Student: The target is an ArsR family transcriptional regulator, with this sequence: MCNDVSCKPPEDVPPNWLRLRNFVRALRFPTRWLIIRYIGNGSRSTREIYEYLIKKGEQLTKSGLYYHLSELKNAGIIEVAGYIEEGGGAPEKVWRLKTKKIVINLLETEEAGD

The starting antibody Fv is: VH: QVQLQESGPGLVKPSETLSLTCTVSGFSVSDDVWHWVRQAPGKGLEWLGVIDDEGDTEYNTPFTSRLTISVDTSKNQFSLKLSSVTAADTAVYYCARIYDAANVHWGQGTLVTVSS VL: EIVLTQSPDFQSVTPKEKVTITCRASQSVYFVLHWYQQKPDQSPKLLIKHADDLQSGIPSRFSGSGSGTDFTLTINSLEAEDAATYYCQQIYNNPITFGQGTKLEIK

Folding the sequences together gives this model.
């Protein structure tokens, strides 16, 4: 417990090294680059992404695609853009890029910021 | 906080259908994909299958003819039905959220015994 | 199907000693291998994701390493509370598979 008004809790934002490691891990799979390029400046449904990957020769199942999508989302590279209703059941997610560029300043020290 | 809780009968007769429900709290069942995993007494973990946020399923090969996974968004639940059970289906059954490695959650598990 | 083979199946270990558990995949899973701890009558608890990413709240005596087909879980100074069964898991490709488990007991 900090008892000084200027003292703040530790930030949850990872250091630059951890940010770099997280991006490298997210982007280290060729499959994920295909996903990023296919989404491009627009949006694509999970089914469209799956069908595109299969057409490109990738060896995965539709449910297995969710691992790749969740990793890209958790790295802040893609986000859910909306939902569409196709087929019976739950709405289908539509994905877009959340960022198109990653910048890591090698000399920057992360500052507390809330 | 996300919690998963299995429920259903603990005893099922051979040849009948095992039916379990997983209630999801703290998160919408329609926003992720959900798994069933089981563990026979004293044995390892066996993945049964998954239902995605569109209602599409994928089942492990030995179960494709007997397993049905479904979702009920109005109750925030997903369910498992395993038909034609035998003593070999006696296990602790877990519902789980697995693919999102930042948000892995397992239910407490429920023992289902298949016995006459 | 990607088969995960753990070694050893069972180990009785003196407290404070180093424990090494291995997991070998029948084909590459890159870094997509997780380690779980399971105590009796409990659900599996995630220790390490992506081969070497220690989960928040897990003691630093636990570490993981490896990539491709060969992976290792290490407990550098075993404590009594570490008695459990340990499983590796891959989610790189369906079906999701687990190793057969490694049971650790305290001697």
């Amino acid at each position: 417990m900090c008892n000084d008004v200027s003292c703040k809790p530790p930030e949850d934002v990872p250091p630059n090294w951890l940010r770099l490691r997280n991006f490298v891990r997210a982007l280290r799979f060729p499959t994920r680059w295909l996903i990023i390029r296919y989404i491009g400046n627009g949006s694509r449904s999970t089914r469209e992404i799956y069908e595109y990957l299969i057409k490109k020769g990738e060896q995965l199942t539709k449910s297995g695609l969710y691992y790749h999508l969740s990793e890209l989302k958790n790295a802040g590279i893609i986000e859910v853009a909306g939902y569409i209703e196709e087929g019976g059941g739950a709405p289908e997610k539509v994905w877009r890029l959340k960022t198109k560029k990653i910048v890591i300043n090698l000399l920057e020290t992360e500052e507390a910021g809330d | 906080q996300v919690q998963l809780q299995e429920s259903g009968p603990g005893l099922v007769k051979p040849s009948e259908t095992l039916s379990l429900t997983c209630t999801v709290s703290g998160f919408s069942v329609s926003d992720d994909v959900w798994h069933w995993v089981r563990q026979a007494p004293g044995k390892g973990l066996e993945w049964l299958g998954v239902i995605d946020d569109e209602g599409d399923t994928e089942y492990n090969t030995p179960f494709t003819s007997r397993l049905t996974i479904s979702v009920d968004t109005s109750k925030n639940q997903f369910s498992l039905k395993l038909s034609s059970v035998t003593a070999a289906d006696t296990a602790v059954y877990y519902c789980a959220r697995i693919y999102d490695a930042a948000n892995v959650h397992w239910g407490q598990g429920t023992l289902v015994t298949v016995s006459s | 199907e990607i088969v995960l083979t753990q070694s050893p199946d069972f180990q009785s270990v003196t407290p404070k000693e180093k424990v090494t558990i291995t997991c070998r995949a029948s084909q590459s899973v890159y870094f997509v291998l997780h380690w779980y701890q399971q105590k009796p009558d409990q659900s599996p608890k995630l220790l390490i994701k992506h081969a070497d990413d220690l989960q928040s709240g897990i003691p630093s005596r636990f570490s993981g390493s490896g990539s491709g087909t060969d992976f290792t879980l290490t407990i550098n100074s075993l404590e009594a509370e570490d008695a459990a069964t340990y499983y590796c898991q891959q989610i790189y490709n369906n079906p999701i598979t687990f190793g057969q488990g490694t049971k650790l007991e305290i001697k």

Structures and binding outcomes here are model predictions, so experiments might show something different.

Numbering each chain sequentially, what does VL Y30V do?

Tutor: It ranks better than the start and becomes the reference, the design that new mutants are built on and compared with. At this CDR-L1 position, tyrosine and valine both rest against target F29. A small nonpolar side chain seems sufficient, though the contacts don't explain the gain.

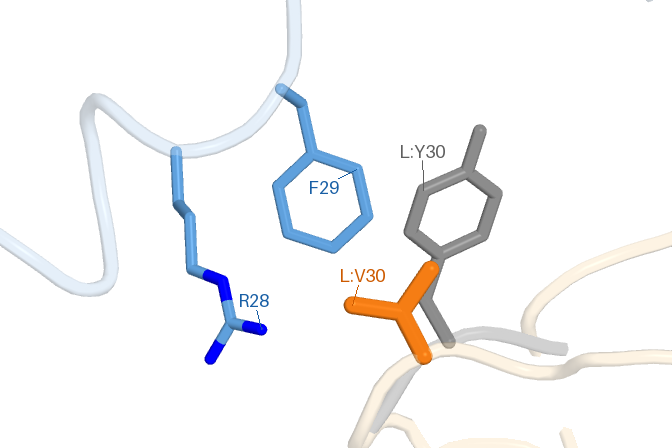
VL Y30V beside target R28 and F29, with the old side chain gray, the new one orange and target residues blue. These views use one predicted model apiece and draw its polar contacts as dashes; some don't hold up in repeat predictions, and the text doesn't count them.

Student: How does VH E58N fare?

Tutor: It ranks far worse. In the reference, this CDR-H2 glutamate hydrogen-bonds to target T61 and S63 and lies against T61. With asparagine, the antibody cannot be placed reliably on the target. The new side chain is both shorter and neutral, so lost reach, lost charge or both could matter.

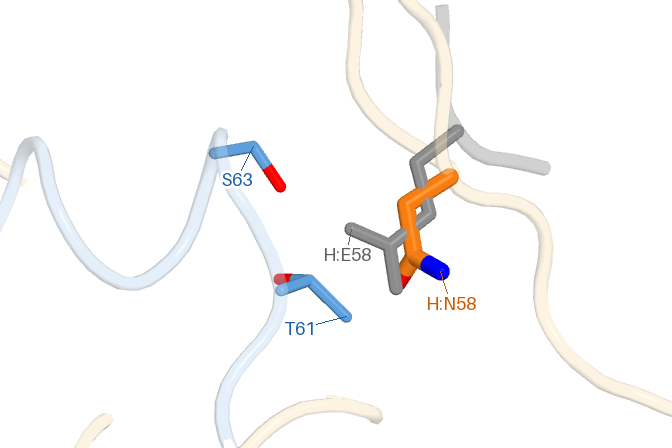
VH E58N with target T61 and S63.

Student: And VH E58D?

Tutor: That ranks worse, so glutamate stays. Aspartate keeps the charge and the same contacts with target T61 and S63. It is one carbon shorter, which suggests that glutamate reaches those hydroxyls with more comfortable geometry.

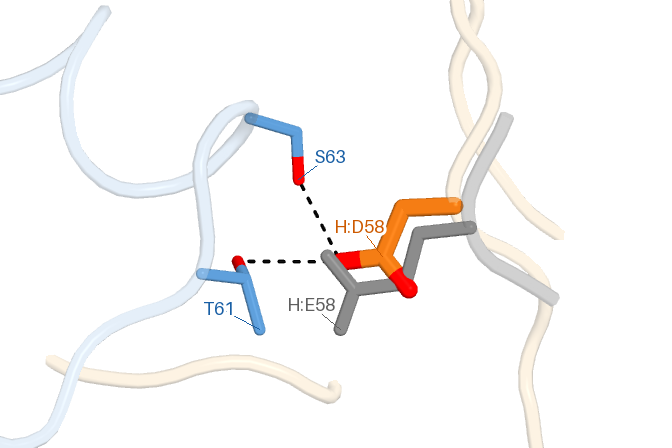
VH E58D with target T61 and S63.

Student: What about VL Y92L, in CDR-L3?

Tutor: This mutant ranks far higher and is the new reference. Leucine touches target F29, as tyrosine does. Nearby, VL V30 gains contact with target R28, while VL V32 loses contact with target F29. A compact aliphatic group may fit that aromatic ring more easily than a bulky phenol.

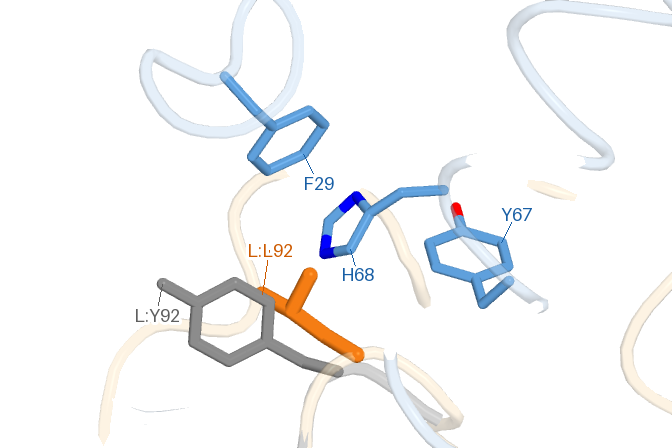
VL Y92L near target F29, Y67 and H68.

Student: What happens with VH V104P and VL D53E together?

Tutor: The pair ranks better, and both mutations join the reference. VH position 104, in CDR-H3, has no lasting target contact as either valine or proline. In CDR-L2, VL D53 pairs with target R25 in the starting design but has no stable partner just before this mutation. Glutamate forms that salt bridge, and VL V32 regains target F29. Longer reach may help, or proline may stiffen its loop, but neither mutation can be credited alone.

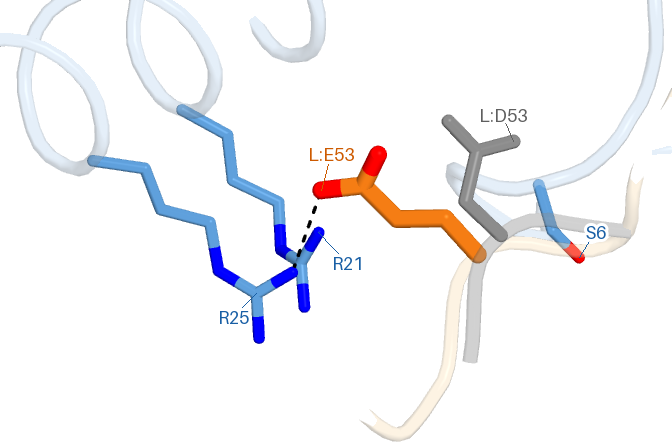
VL D53E near target S6, R21 and R25.

Student: How about VL I91T with VL L92Q?

Tutor: They rank far lower. In the reference, VL I91 sits against target Y67 and VL L92 against target F29, whereas the mutant has no dependable predicted arrangement. Polar side chains probably cover these aromatic rings poorly, though the individual effects cannot be separated.

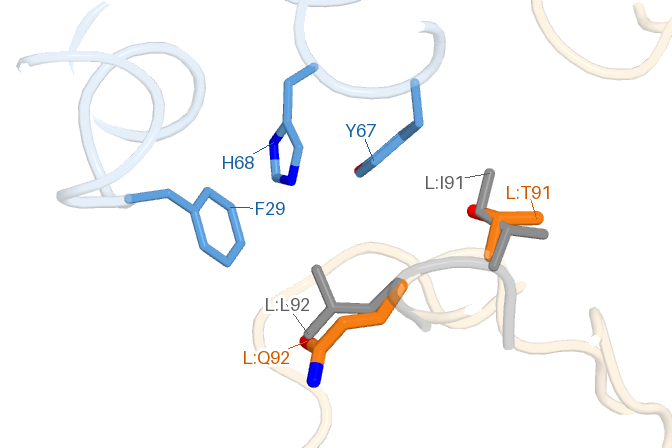
VL I91T and L92Q overlaid on the reference pose, with target F29, Y67 and H68.

Student: And VH Y99F with VL L92Y?

Tutor: The combination ranks far worse. VH Y99, in CDR-H3, contacts target S63, Y66 and Y67. Phenylalanine keeps the tyrosine contacts, loses S63 and makes a backbone hydrogen bond to target S70. VL position 92 meets target F29 either way. Undoing the very favorable VL Y92L plausibly contributes, but its share is uncertain.

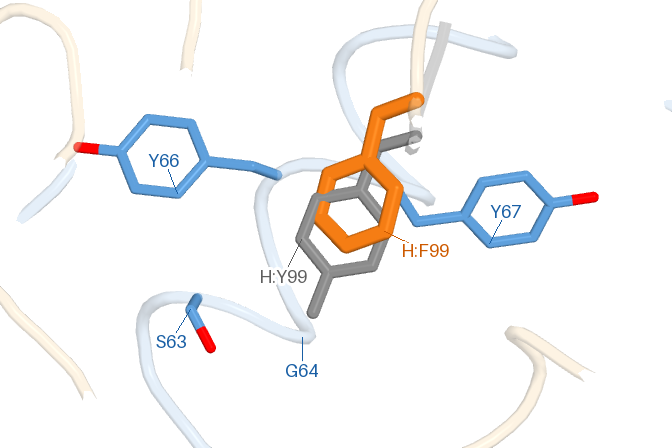
VH Y99F among target S63, G64, Y66 and Y67.

Student: What does VH D100L do?

Tutor: It ranks far lower than the reference. This CDR-H3 aspartate hydrogen-bonds to target N74, and with leucine there is no trustworthy model of the complex. Leucine's side chain cannot accept that bond, and it probably puts a greasy group where the target favors a polar one.

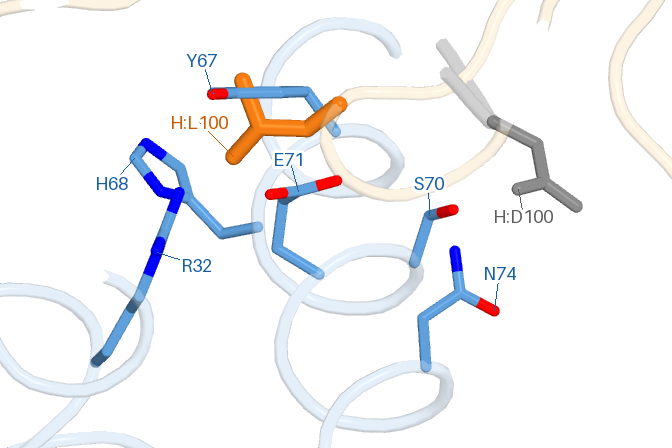
VH D100L overlaid on the reference pose, near target S70, E71 and N74.

Student: Where does VH Y99F with VL V30S land?

Tutor: It ranks lower. VH F99 stays against target Y66 and Y67 but gives up S63. VL V30 touches target R28 and F29, while serine retains only F29. Thinner packing at either site could account for the drop.

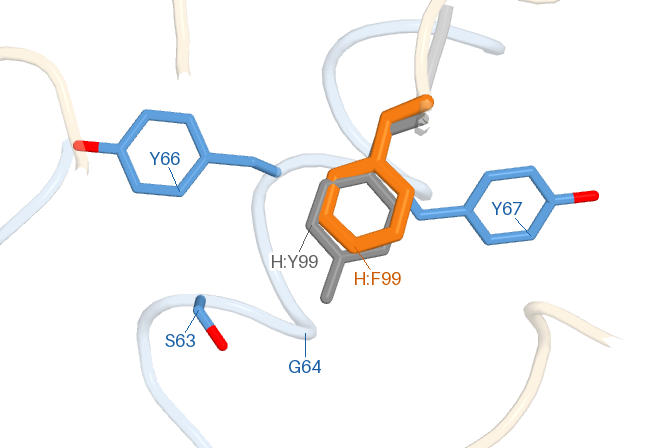
VH Y99F beside target S63, G64, Y66 and Y67.

Student: And VH Y99F with VH A102D?

Tutor: This pair ranks worse too. Phenylalanine again loses target S63 and keeps Y66 and Y67. Farther along CDR-H3, VH A102 only grazes target N74, whereas aspartate settles against it. That closer contact may fail to offset the other mutation, or the added charge may carry its own cost.

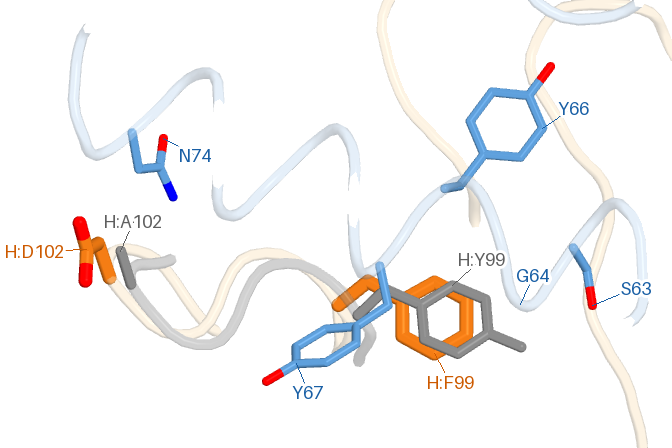
VH Y99F and A102D with target S63, Y66, Y67 and N74.

Student: What about VL I91M?

Tutor: Methionine ranks worse than isoleucine. Both lie against target Y67, so the contacts alone don't explain it. Perhaps a flexible, unbranched chain fits the ring less snugly than a branched one.

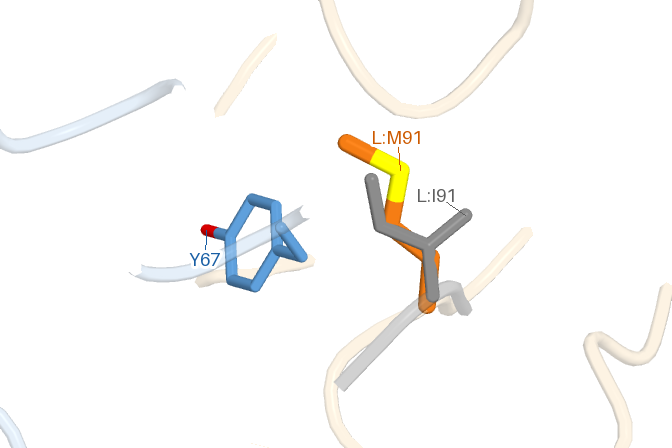
VL I91M beside target Y67.

Student: How do VL V32I and VL I91L fare together?

Tutor: Together they rank far worse. In the reference, VL V32 in CDR-L1 contacts target F29 and Y67, and VL I91 also meets Y67. The mutant's placement is too uncertain to assign contacts. Both residues stay hydrophobic, so crowding around that shared tyrosine is a possible cause.

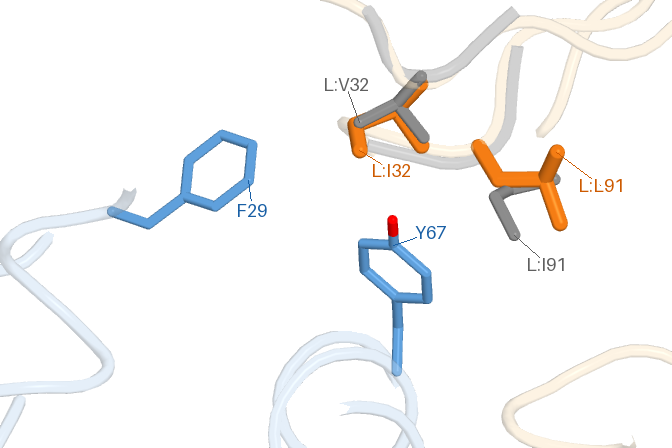
VL V32I and I91L overlaid on the reference pose, with target F29 and Y67.

Student: And VL I91L alone?

Tutor: It ranks about the same, and the reference keeps isoleucine. Leucine, also branched and of equal size, preserves the contact with target Y67. This points to VL V32I, alone or in combination with leucine, as the trouble in the previous mutant.

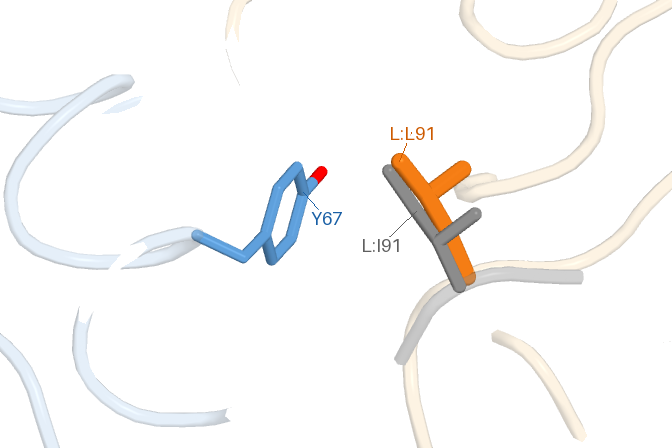
VL I91L beside target Y67.

Student: What does VL F31Y change?

Tutor: The ranking is essentially level, so phenylalanine stays. Either ring at this CDR-L1 position nestles against target R25, R28 and F29. Tyrosine adds a hydrogen bond to the backbone of target R25, which may only repay the cost of taking its hydroxyl out of water.

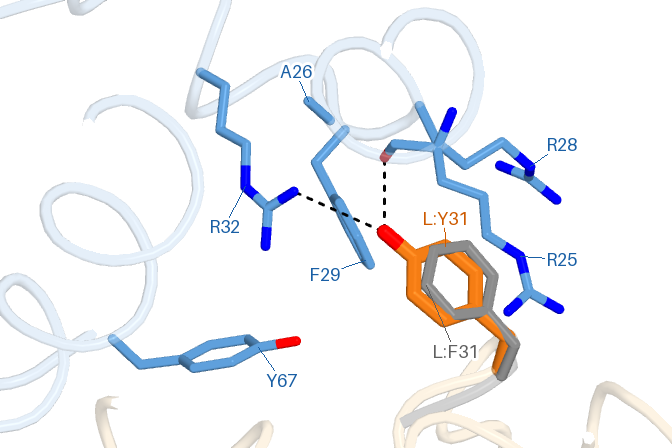
VL F31Y among target R25, R28, F29 and Y67.

Student: What about VH D100P with VL I91L?

Tutor: That mutant ranks far lower. The reference has VH D100 bonded to target N74 and VL I91 against target Y67, but no convincing complex emerges after the mutations. Since VL I91L alone is about neutral, proline is the likelier cause. It removes the carboxylate and may also distort CDR-H3.

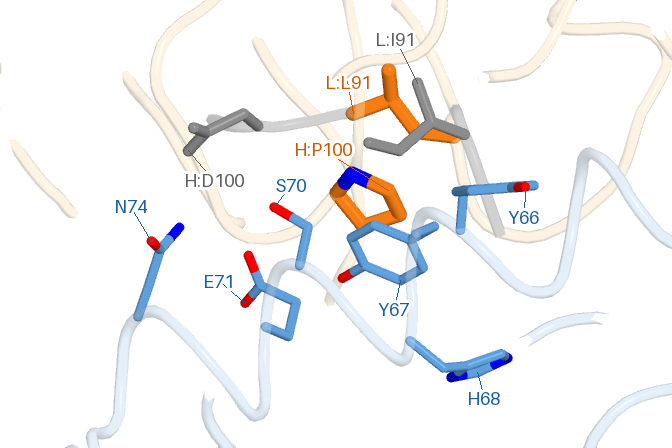
VH D100P and VL I91L overlaid on the reference pose, near target Y67, S70 and N74.

Student: And VH D56I with VH Y99F?

Tutor: The result ranks worse. VH D56, in CDR-H2, forms salt bridges with target R47 and K62, while isoleucine merely brushes K62. Here VH F99 keeps target S63, Y66 and Y67 and adds a backbone hydrogen bond to S70. Lost charge pairing is a reasonable explanation, but VH Y99F never appears alone, so its part is unresolved.

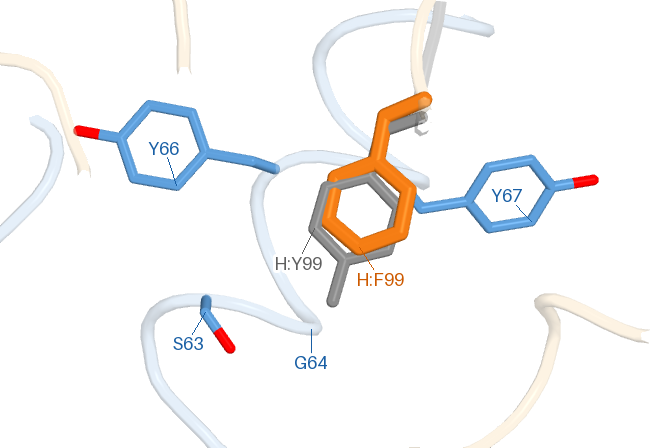
VH Y99F with target S63, G64, Y66 and Y67.

Student: How does VL S56T compare?

Tutor: It ranks about even with the reference and is not kept. Neither serine nor threonine at this CDR-L2 position holds a persistent target contact, which is consistent with a mild substitution having little effect.

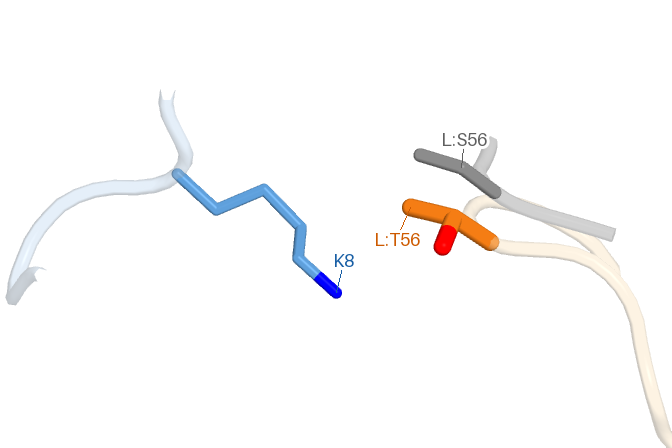
VL S56T with target K8.

Student: Which design is best overall?

Tutor: The reference carrying VH V104P and VL Y30V, D53E and Y92L. It ranks far better than the start, and its interface is predicted with confidence.

Its sequence is: VH: QVQLQESGPGLVKPSETLSLTCTVSGFSVSDDVWHWVRQAPGKGLEWLGVIDDEGDTEYNTPFTSRLTISVDTSKNQFSLKLSSVTAADTAVYYCARIYDAANPHWGQGTLVTVSS VL: EIVLTQSPDFQSVTPKEKVTITCRASQSVVFVLHWYQQKPDQSPKLLIKHADELQSGIPSRFSGSGSGTDFTLTINSLEAEDAATYYCQQILNNPITFGQGTKLEIK

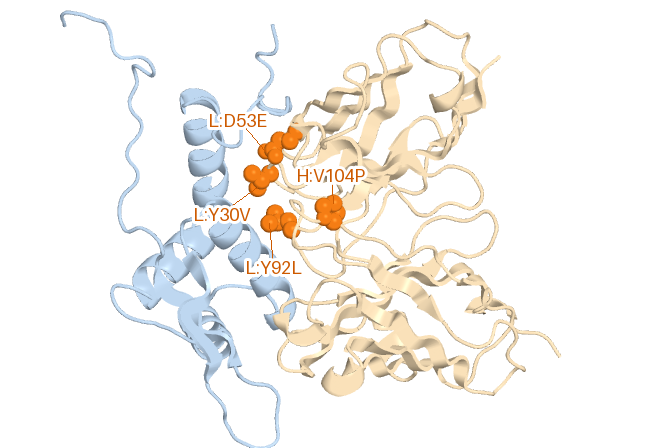
The whole final complex, with the target pale blue, the binder pale orange and side chains that differ from the start as orange spheres.

Student: So what does this target want from a binder?

Tutor: The predictions favor acidic side chains facing its basic patches. VH D52, E54 and D56 pair with target K62, the latter two also with R47, and VH D53 pairs with target K93. VL D52 meets target R21 and R25, with VL E53 joining at R25. Most of these roles rest on modelled contacts rather than isolated mutations.

Around target F29 and Y67, they favor modest, branched hydrophobic residues: valine at VL 30 and 32, isoleucine or leucine at VL 91, and leucine at VL 92. Phenylalanine or tyrosine serves at VL 31. Tyrosine is the safer choice at VH 99, over target Y66 and Y67, because every combination with phenylalanine there ranks lower. For the polar sites, they favor glutamate at VH 58, reaching target T61 and S63, and aspartate at VH 100, facing target N74.

For predicted binding, avoid shortening VH E58, putting leucine or proline at VH 100, or placing methionine at VL 91 or tyrosine at VL 92. Paired mutations also argue for caution about making VL 91 and 92 polar, enlarging VL V32 or removing the charge of VH D56.